Designing a small binder for LptC

The target is LptC, the periplasmic protein of the lipopolysaccharide export ABC transporter, here from a bacterium of division TA06.

Target sequence: MWIERSRAEVRCAVFLMAGVLAAAGCSGQGRDREEATAGTPIPDHVIEGFVLVETVSGERRWVLAAERAISYEDANEIYTFDVTIDFYDEEGEHYSRLTAARGTYDSITSDMEAIGEVVVTSDRGAVLETERLRWSNSEARITSNGPVRITKDDAVLTGRGFESDPSLEHISIKEDFRAVTRVSPDGE

The site is a set of β-strands and their connecting loops, with exposed backbone, nonpolar side chains and several charged ones. The binder is a miniprotein of 63 residues, so every residue numbered above 100 below belongs to the target.

Starting binder: MSKYGDVSVSKKDDGILDVEVDDKKDVYIDLDELILLMIAANGKSEEALKEFKKKIAKIIKKQ

The two are predicted to dock like this:
């Protein structure tokens, strides 16, 4: 409990959980029961309190945290649940946060996908809402093919199809762009 | 094919400024610049709205 930093931030923790779940399922009576898992995948790794850190030149660039993560045999993807991703700039300063109900991490590319109630909040006050968002690690860009809503101050922007970095400062909207703002005070 | 003809700007009764772009156009935006332009344009005369529309069209065409 006192040393959560060392346990929560170790990428190798994924490899340490492999043996626990399989032992409980093997003592069944049926002869073909263990062979019948071909259509029902069994996770090879289950981790609670999953944390993954990407560094570039000794500085954090992003930190993914999830309440739970699972992977399957020969899988390049890790499935995450109750996801938070924090983004850091070249000076190591935090600038944006993403939250979602679920996600995936591709261990080959370091690309990520966020699914369900996706919210990106920049430290400068812009907020993106959508249902599905992808992170390209090589390009450091976030994208969505579906409807998006972006708010900052009293302005609301909407459209379909989105691309930006996580700061939300320079945004591309593919179609159906609309921006609305209110600058008049409410009638009191 | 007018460059600012792709942008529609209208002012609602309650002070809401509404900006739309033709639905098939890819739009590239500096978020803070757009918001500042929209705030500066709101509540202005028809002449000020024409200048705002021009500025929005320039931002949208930068790709």
């Amino acid at each position: 409990m006192w040393i959560e930093r060392s346990r929560a931030e170790v990428r190798c923790a994924v490899f340490l959980m492999a043996g626990v779940l399989a032992a409980a399922g093997c003592s069944g009576q049926g002869r073909d029961r263990e062979e019948a898992t071909a259509g029902t995948p069994i996770p090879d790794h289950v981790i609670e309190g999953f944390v993954l850190v990407e560094t570039v030149s000794g500085e954090r660039r992003w930190v993914l945290a999830a309440e739970r993560a699972i992977s399957y045999e020969d899988a390049n993807e890790i499935y995450t649940f109750d996801v938070t991703i924090d983004f850091y700039d070249e000076e190591g300063e935090h600038y944006s946060r993403l939250t979602a109900a679920r996600g995936t991490y591709d261990s080959i590319t370091s690309d990520m996908e966020a699914i369900g109630e996706v919210v990106v909040t920049s430290d400068r006050g812009a907020v993106l809402e959508t249902e599905r968002l992808r992170w390209s690690n090589s390009e450091a860009r976030i994208t969505s093919n579906g409807p998006v809503r972006i708010t900052k101050d009293d302005a609301v922007l909407t459209g379909r199809g989105f691309e930006s970095d996580p700061s939300l400062e320079h945004i591309s909207i593919k179609e159906d762009f609309r921006a609305v703002t209110r600058v008049s005070p409410d009638g009191e | 094919m007018s460059k600012y003809g792709d942008v529609s700007v209208s002012k609602k009764d309650d002070g809401i400024l509404d900006v739309e772009v033709d639905d098939k156009k890819d739009v590239y935006i500096d978020l803070d610049e757009l918001i500042l332009l929209m705030i500066a344009a709101n509540g202005k005369s028809e002449e000020a709205l024409k200048e705002f529309k021009k500025k929005i069209a320039k931002i949208i065409k930068k790709q």

Nothing here has been tested in an assay, and all structures and effects on binding are a model's predictions. At the start, the binder's second strand pairs with the target's backbone from F177 to T181, its third strand pairs with I171 and I173, and its helix lies against K152, A155 and L157. Each variant is made from the best design so far, the parent, and compared with it.

What happens with L17I? The binder's L17, in the second strand, shares a backbone hydrogen bond with the target's T181. The variant is about level with the parent in the prediction and is not kept. I17 preserves that bond and adds another from its backbone to T181, while the binder's D30 loses one to H170. Since the link runs through the backbone, a similar side chain probably matters little.

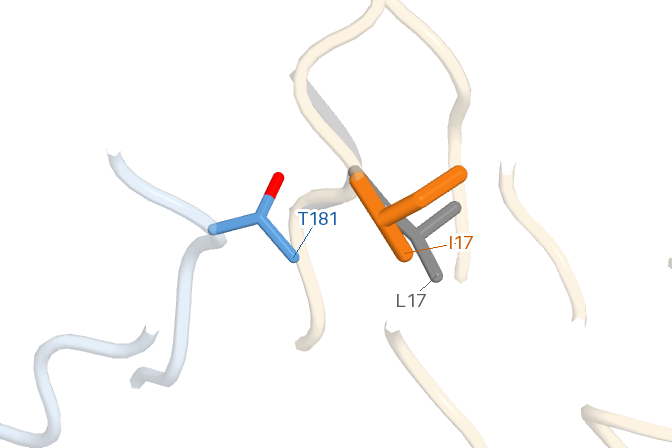
L17I beside the target's T181, with the old side chain in gray, the new one in orange and target residues in blue. The close-ups each come from a single predicted structure, whose polar contacts are dashed; the description keeps to bonds found in a majority of the models.

How does L17P fare at the same backbone link to T181? It comes out behind in the prediction, and the model cannot place it with confidence. Proline has no amide hydrogen to donate and restricts the backbone, which likely disturbs the pairing of the strands.

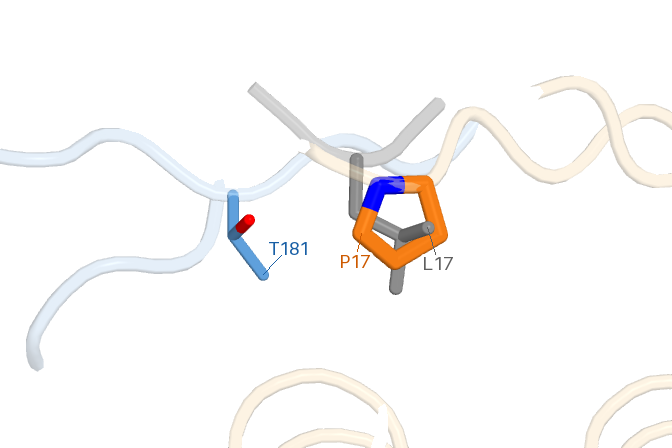
L17P, shown with the target's T181.

What does V27Q do in the third strand, where valine bonds to the backbone of I173 and rests on F177? By the model, this variant is less likely to bind. Q27 keeps the backbone bond but loses the contact with F177, suggesting that a long polar side chain makes a poor partner for that ring.

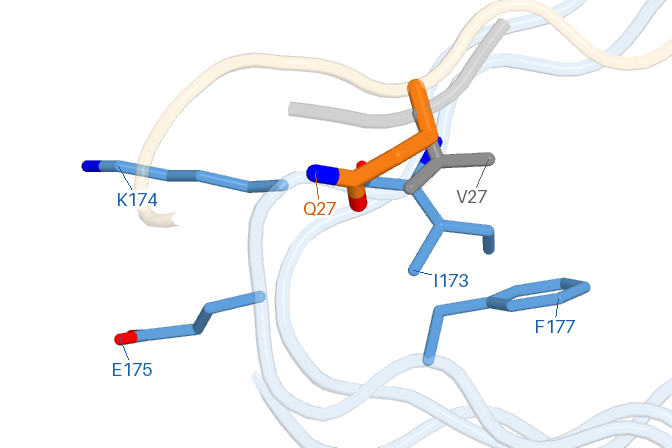
V27Q near the target's I173, K174, E175 and F177.

And L17K/I29Q? L17 pairs with T181, while I29, in the third strand, pairs with I171 and lies against F177. The variant falls far behind in the prediction, with no dependable placement on the target. Putting a polar amide beside F177 is a plausible cause, though the lysine could share the blame.

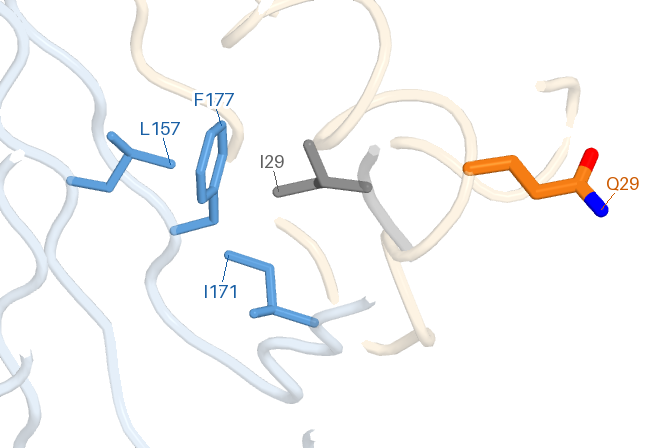
I29Q with the target's L157, I171 and F177.

What comes of K24R/I35L, which preserves the chemistry of both residues? K24, in a loop, forms a salt bridge with E175, and I35, in the helix, sits against K152 and A155. The model rates the variant less likely to bind. R24 makes no salt bridge and only grazes K174, L35 keeps the same partners, and the binder's D18 slips off V180. The lost charge pair or the different shape of leucine could be responsible.

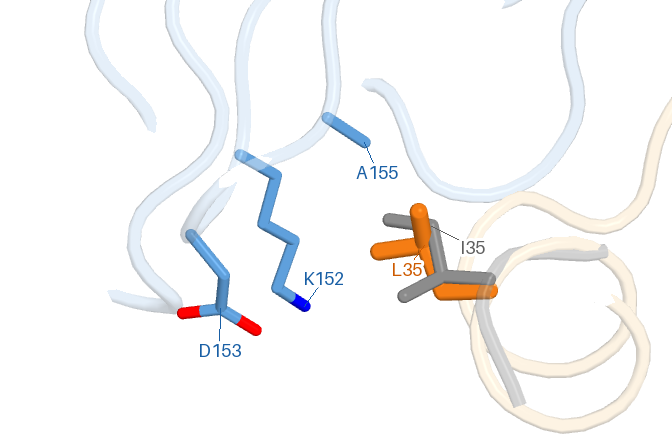
I35L beside the target's K152, D153 and A155.

How does the second strand respond to L17Y/V19Q/V21Y? The old residues pair with the backbone of T181, A179 and F177 respectively, and V21 also touches the F177 ring. This variant is much less likely to bind, by the model, which finds no reliable arrangement for it. Larger, more polar side chains may crowd the paired strands, but their separate effects are unknown.

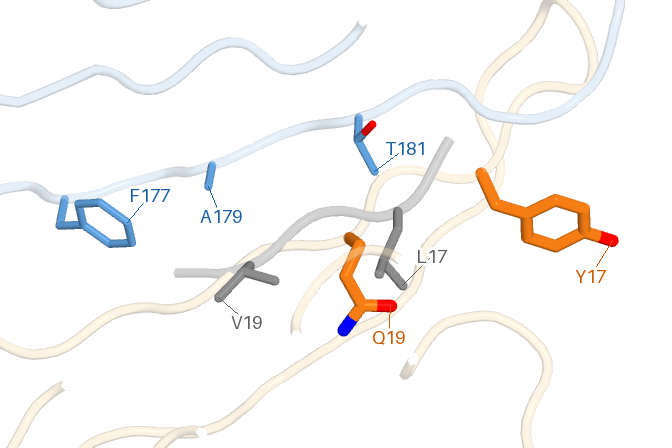
L17Y and V19Q laid onto the earlier design's pose, with the target's F177, A179 and T181.

What if one charge is removed and another added, as in D14L/I35E? D14 makes a salt bridge from a loop to R182, and I35 rests on K152 and A155. The prediction puts the variant far behind, and its position on the target is uncertain. Besides losing the group that paired with R182, it brings a negative charge near the target's acidic D153 and D154, and either change could be costly.

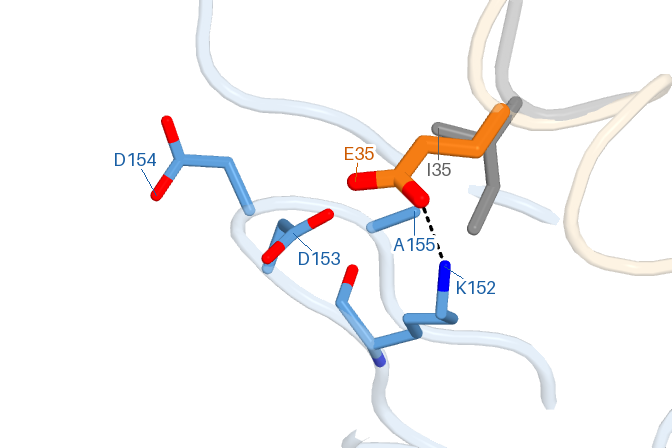
I35E near the target's K152, D153, D154 and A155.

Where does E20P/M38K/N42A land? E20, in the second strand, lies along R178 and forms a salt bridge with it. M38, in the helix, covers A179, V180 and T181, and the loop residue N42 touches V183. The variant comes out far behind in the prediction, without a trustworthy pose. A proline within the strand and a charge in place of a packed methionine are both reasonable suspects, though neither is tested alone.

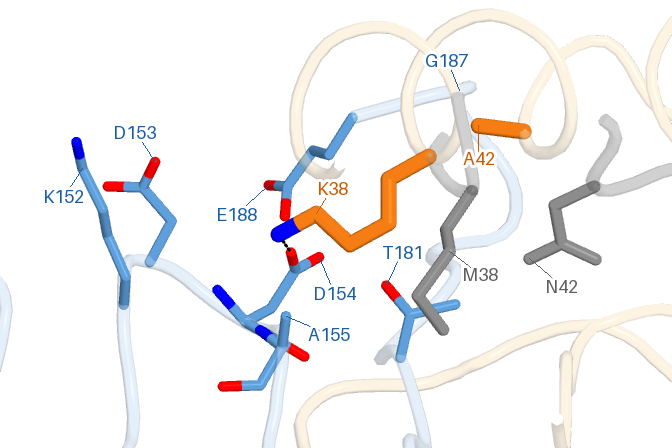
M38K and N42A, with the target's K152, D153, D154, A155, T181, G187 and E188.

What difference does one methylene group make in D18E? D18, in the second strand, has a salt bridge to R178 and touches V180. The variant comes out ahead in the prediction and becomes the parent. E18 keeps both interactions and also lies against R178, so the extra length probably adds packing while preserving the charge pair. Elsewhere, the binder's G15 gains a backbone bond to V183, and its Y28 shifts from H170 to S172.

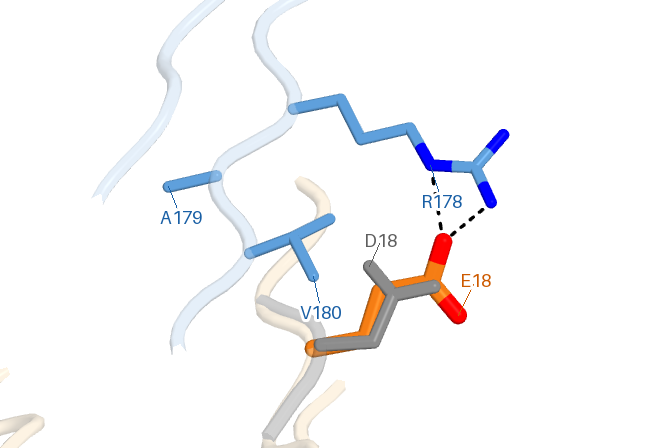
D18E with the target's R178, A179 and V180.

What about L34F in the helix, where leucine in this parent only brushes L157 and F177? By the model, it is about as likely to bind as the parent, which stays. F34 does settle against L157, F177 and A179, and the binder's D26 gains a hydrogen bond to S172. These added contacts do not explain the level result.

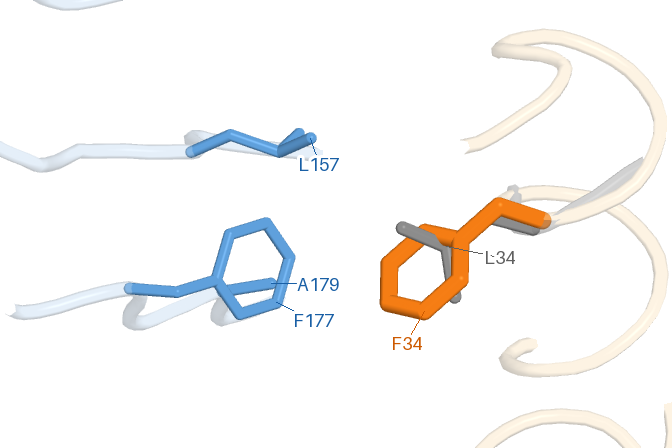
L34F among the target's L157, F177 and A179.

How does V27A/I29F/D30V affect the third strand? V27 and I29 pair with I173 and I171 and both touch F177, with I29 also against the I171 side chain, while D30 rests on H170. The model finds the variant more likely to bind, and all three replacements are carried forward. F29 spreads across L157, I171, I173 and F177, A27 keeps valine's contacts, and V30 only skims E169 and H170. The binder's D26 gains a backbone bond to K174, while G15 loses its bond to V183 and L31 leaves K152. Fuller coverage of the nonpolar patch is a likely reason, perhaps with alanine making room for the ring, but the credit belongs to the group.

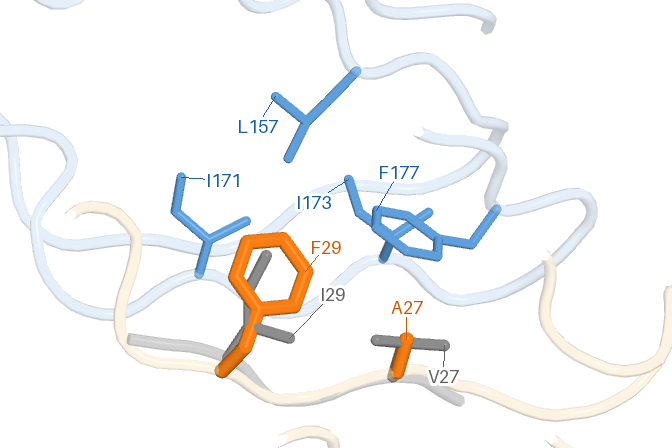
I29F and V27A with the target's L157, I171, I173 and F177.

What follows from E20L/A27T/L31F? E20 has its salt bridge to R178, and A27 contacts I173 and F177. L31, in the helix, rests on L157 and I171 and bonds to the backbone of E169. The variant ends up far behind in the prediction. L20 still touches R178 but cannot pair with its charge, T27 keeps alanine's contacts, and F31 reaches further, to A126, I150 and K152. The missing salt bridge may outweigh the added packing, or the larger residues at 27 and 31 may crowd the interface.

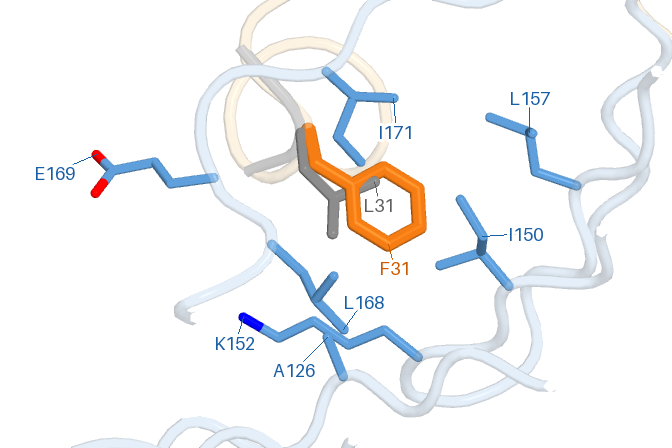
L31F with the target's A126, I150, K152, L157, L168, E169 and I171.

How does L34F fare in the present parent, where L34 still lightly touches L157 and F177? This time it is less likely to bind, by the model. F34 again meets L157, F177 and A179, but the binder's F29 loses I173 and its N42 loses a hydrogen bond to T181. The rings at 29 and 34 may compete for the same patch, which would explain why the replacement cost nothing beside the smaller I29.

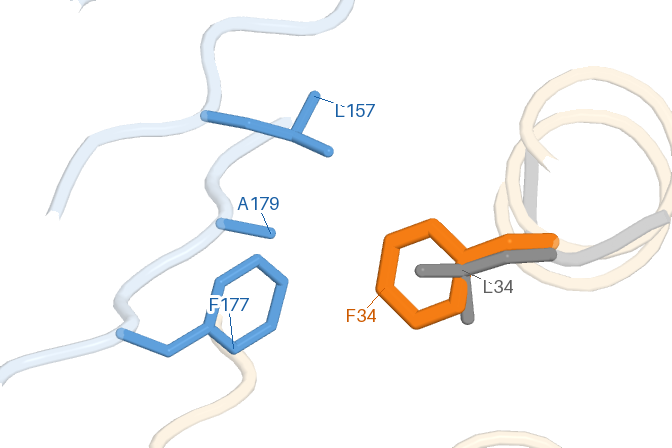
L34F in the parent carrying F29, with the target's L157, F177 and A179.

What is the effect of L17T/Y28F/V30H? L17 hydrogen-bonds to T181, Y28 lies on H170 and S172, and V30 is just within reach of E169 and H170. The prediction places this variant behind the parent. T17 keeps the strand pairing but drops the additional bond to T181, and F28 retains only S172, while H30 takes up H170. The binder's L34 gains F177 and its N42 bonds to the backbone of V183, but D26 loses its bond to K174. This mix of gains and losses points to no single cause.

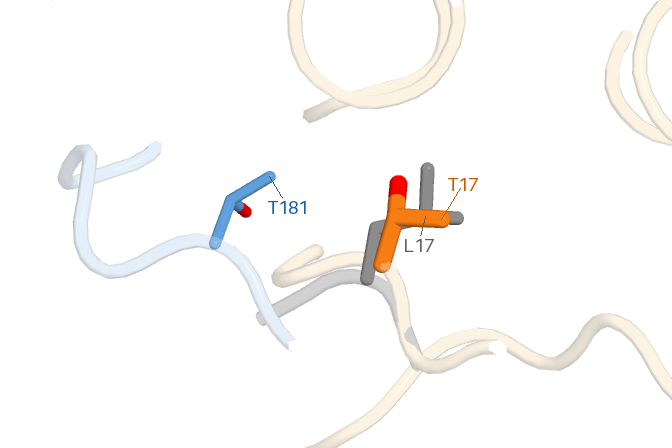
L17T beside the target's T181.

What does D26P/I35V bring? D26, in the loop before the third strand, has a backbone bond to K174, and I35 lies against K152, A155 and L157. The variant comes out ahead in the prediction and is kept. P26 trades the hydrogen bond for packing on K174, V35 stays on K152 and A155, and the binder's L31 regains K152. Proline may steady the loop, and the smaller valine may let the helix settle, but neither is tested alone.

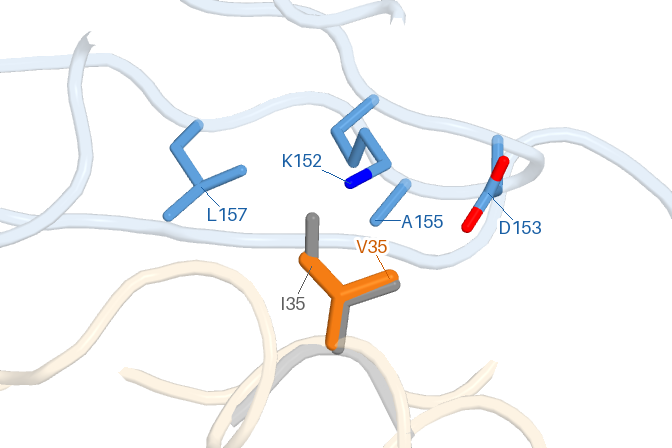
I35V with the target's K152, D153, A155 and L157.

That variant is the best design overall. It carries D18E/D26P/V27A/I29F/D30V/I35V and comes out far ahead of the start in the prediction, with a confidently modelled interface.

Final binder: MSKYGDVSVSKKDDGILEVEVDDKKPAYFVLDELVLLMIAANGKSEEALKEFKKKIAKIIKKQ

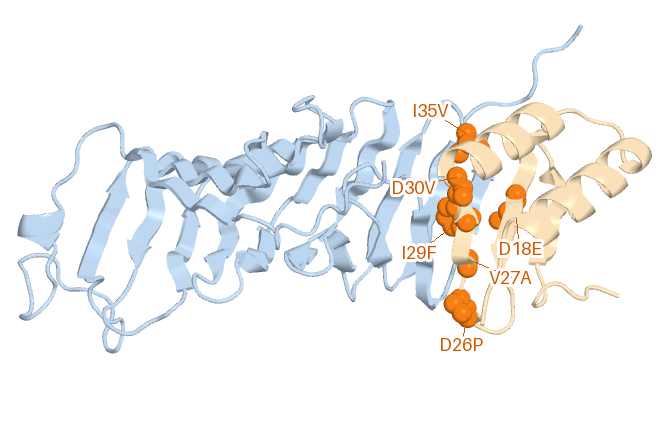
The final complex, with the target in pale blue, the binder in pale orange and side chains that differ from the start as orange spheres.

For this target, the predictions favor a binder that pairs with two stretches of backbone: binder positions 17, 19 and 21 with T181, A179 and F177, and positions 27, 29 and 31 with I173, I171 and E169. They favor glutamates at 18 and 20 beside R178, with the step from aspartate to glutamate at 18 the only gain traced to a single replacement. The nonpolar patch of L157, I171, I173 and F177 is best served by a small nonpolar residue at 27, phenylalanine at 29 and leucine at 31. In the helix, the best design has D32 pairing with R124 and K152, a compact valine at 35 and methionine at 38 over A179 to T181.

The predictions argue against proline at 17, glutamine at 27 and a second ring at 34 once F29 is present, although proline is accepted in the loop at 26. Less certainly, because these changes came in groups, they discourage polar or charged residues at 29, 35 and 38 and the loss of the acid at 20. Extra contacts alone do not assure a better predicted binder.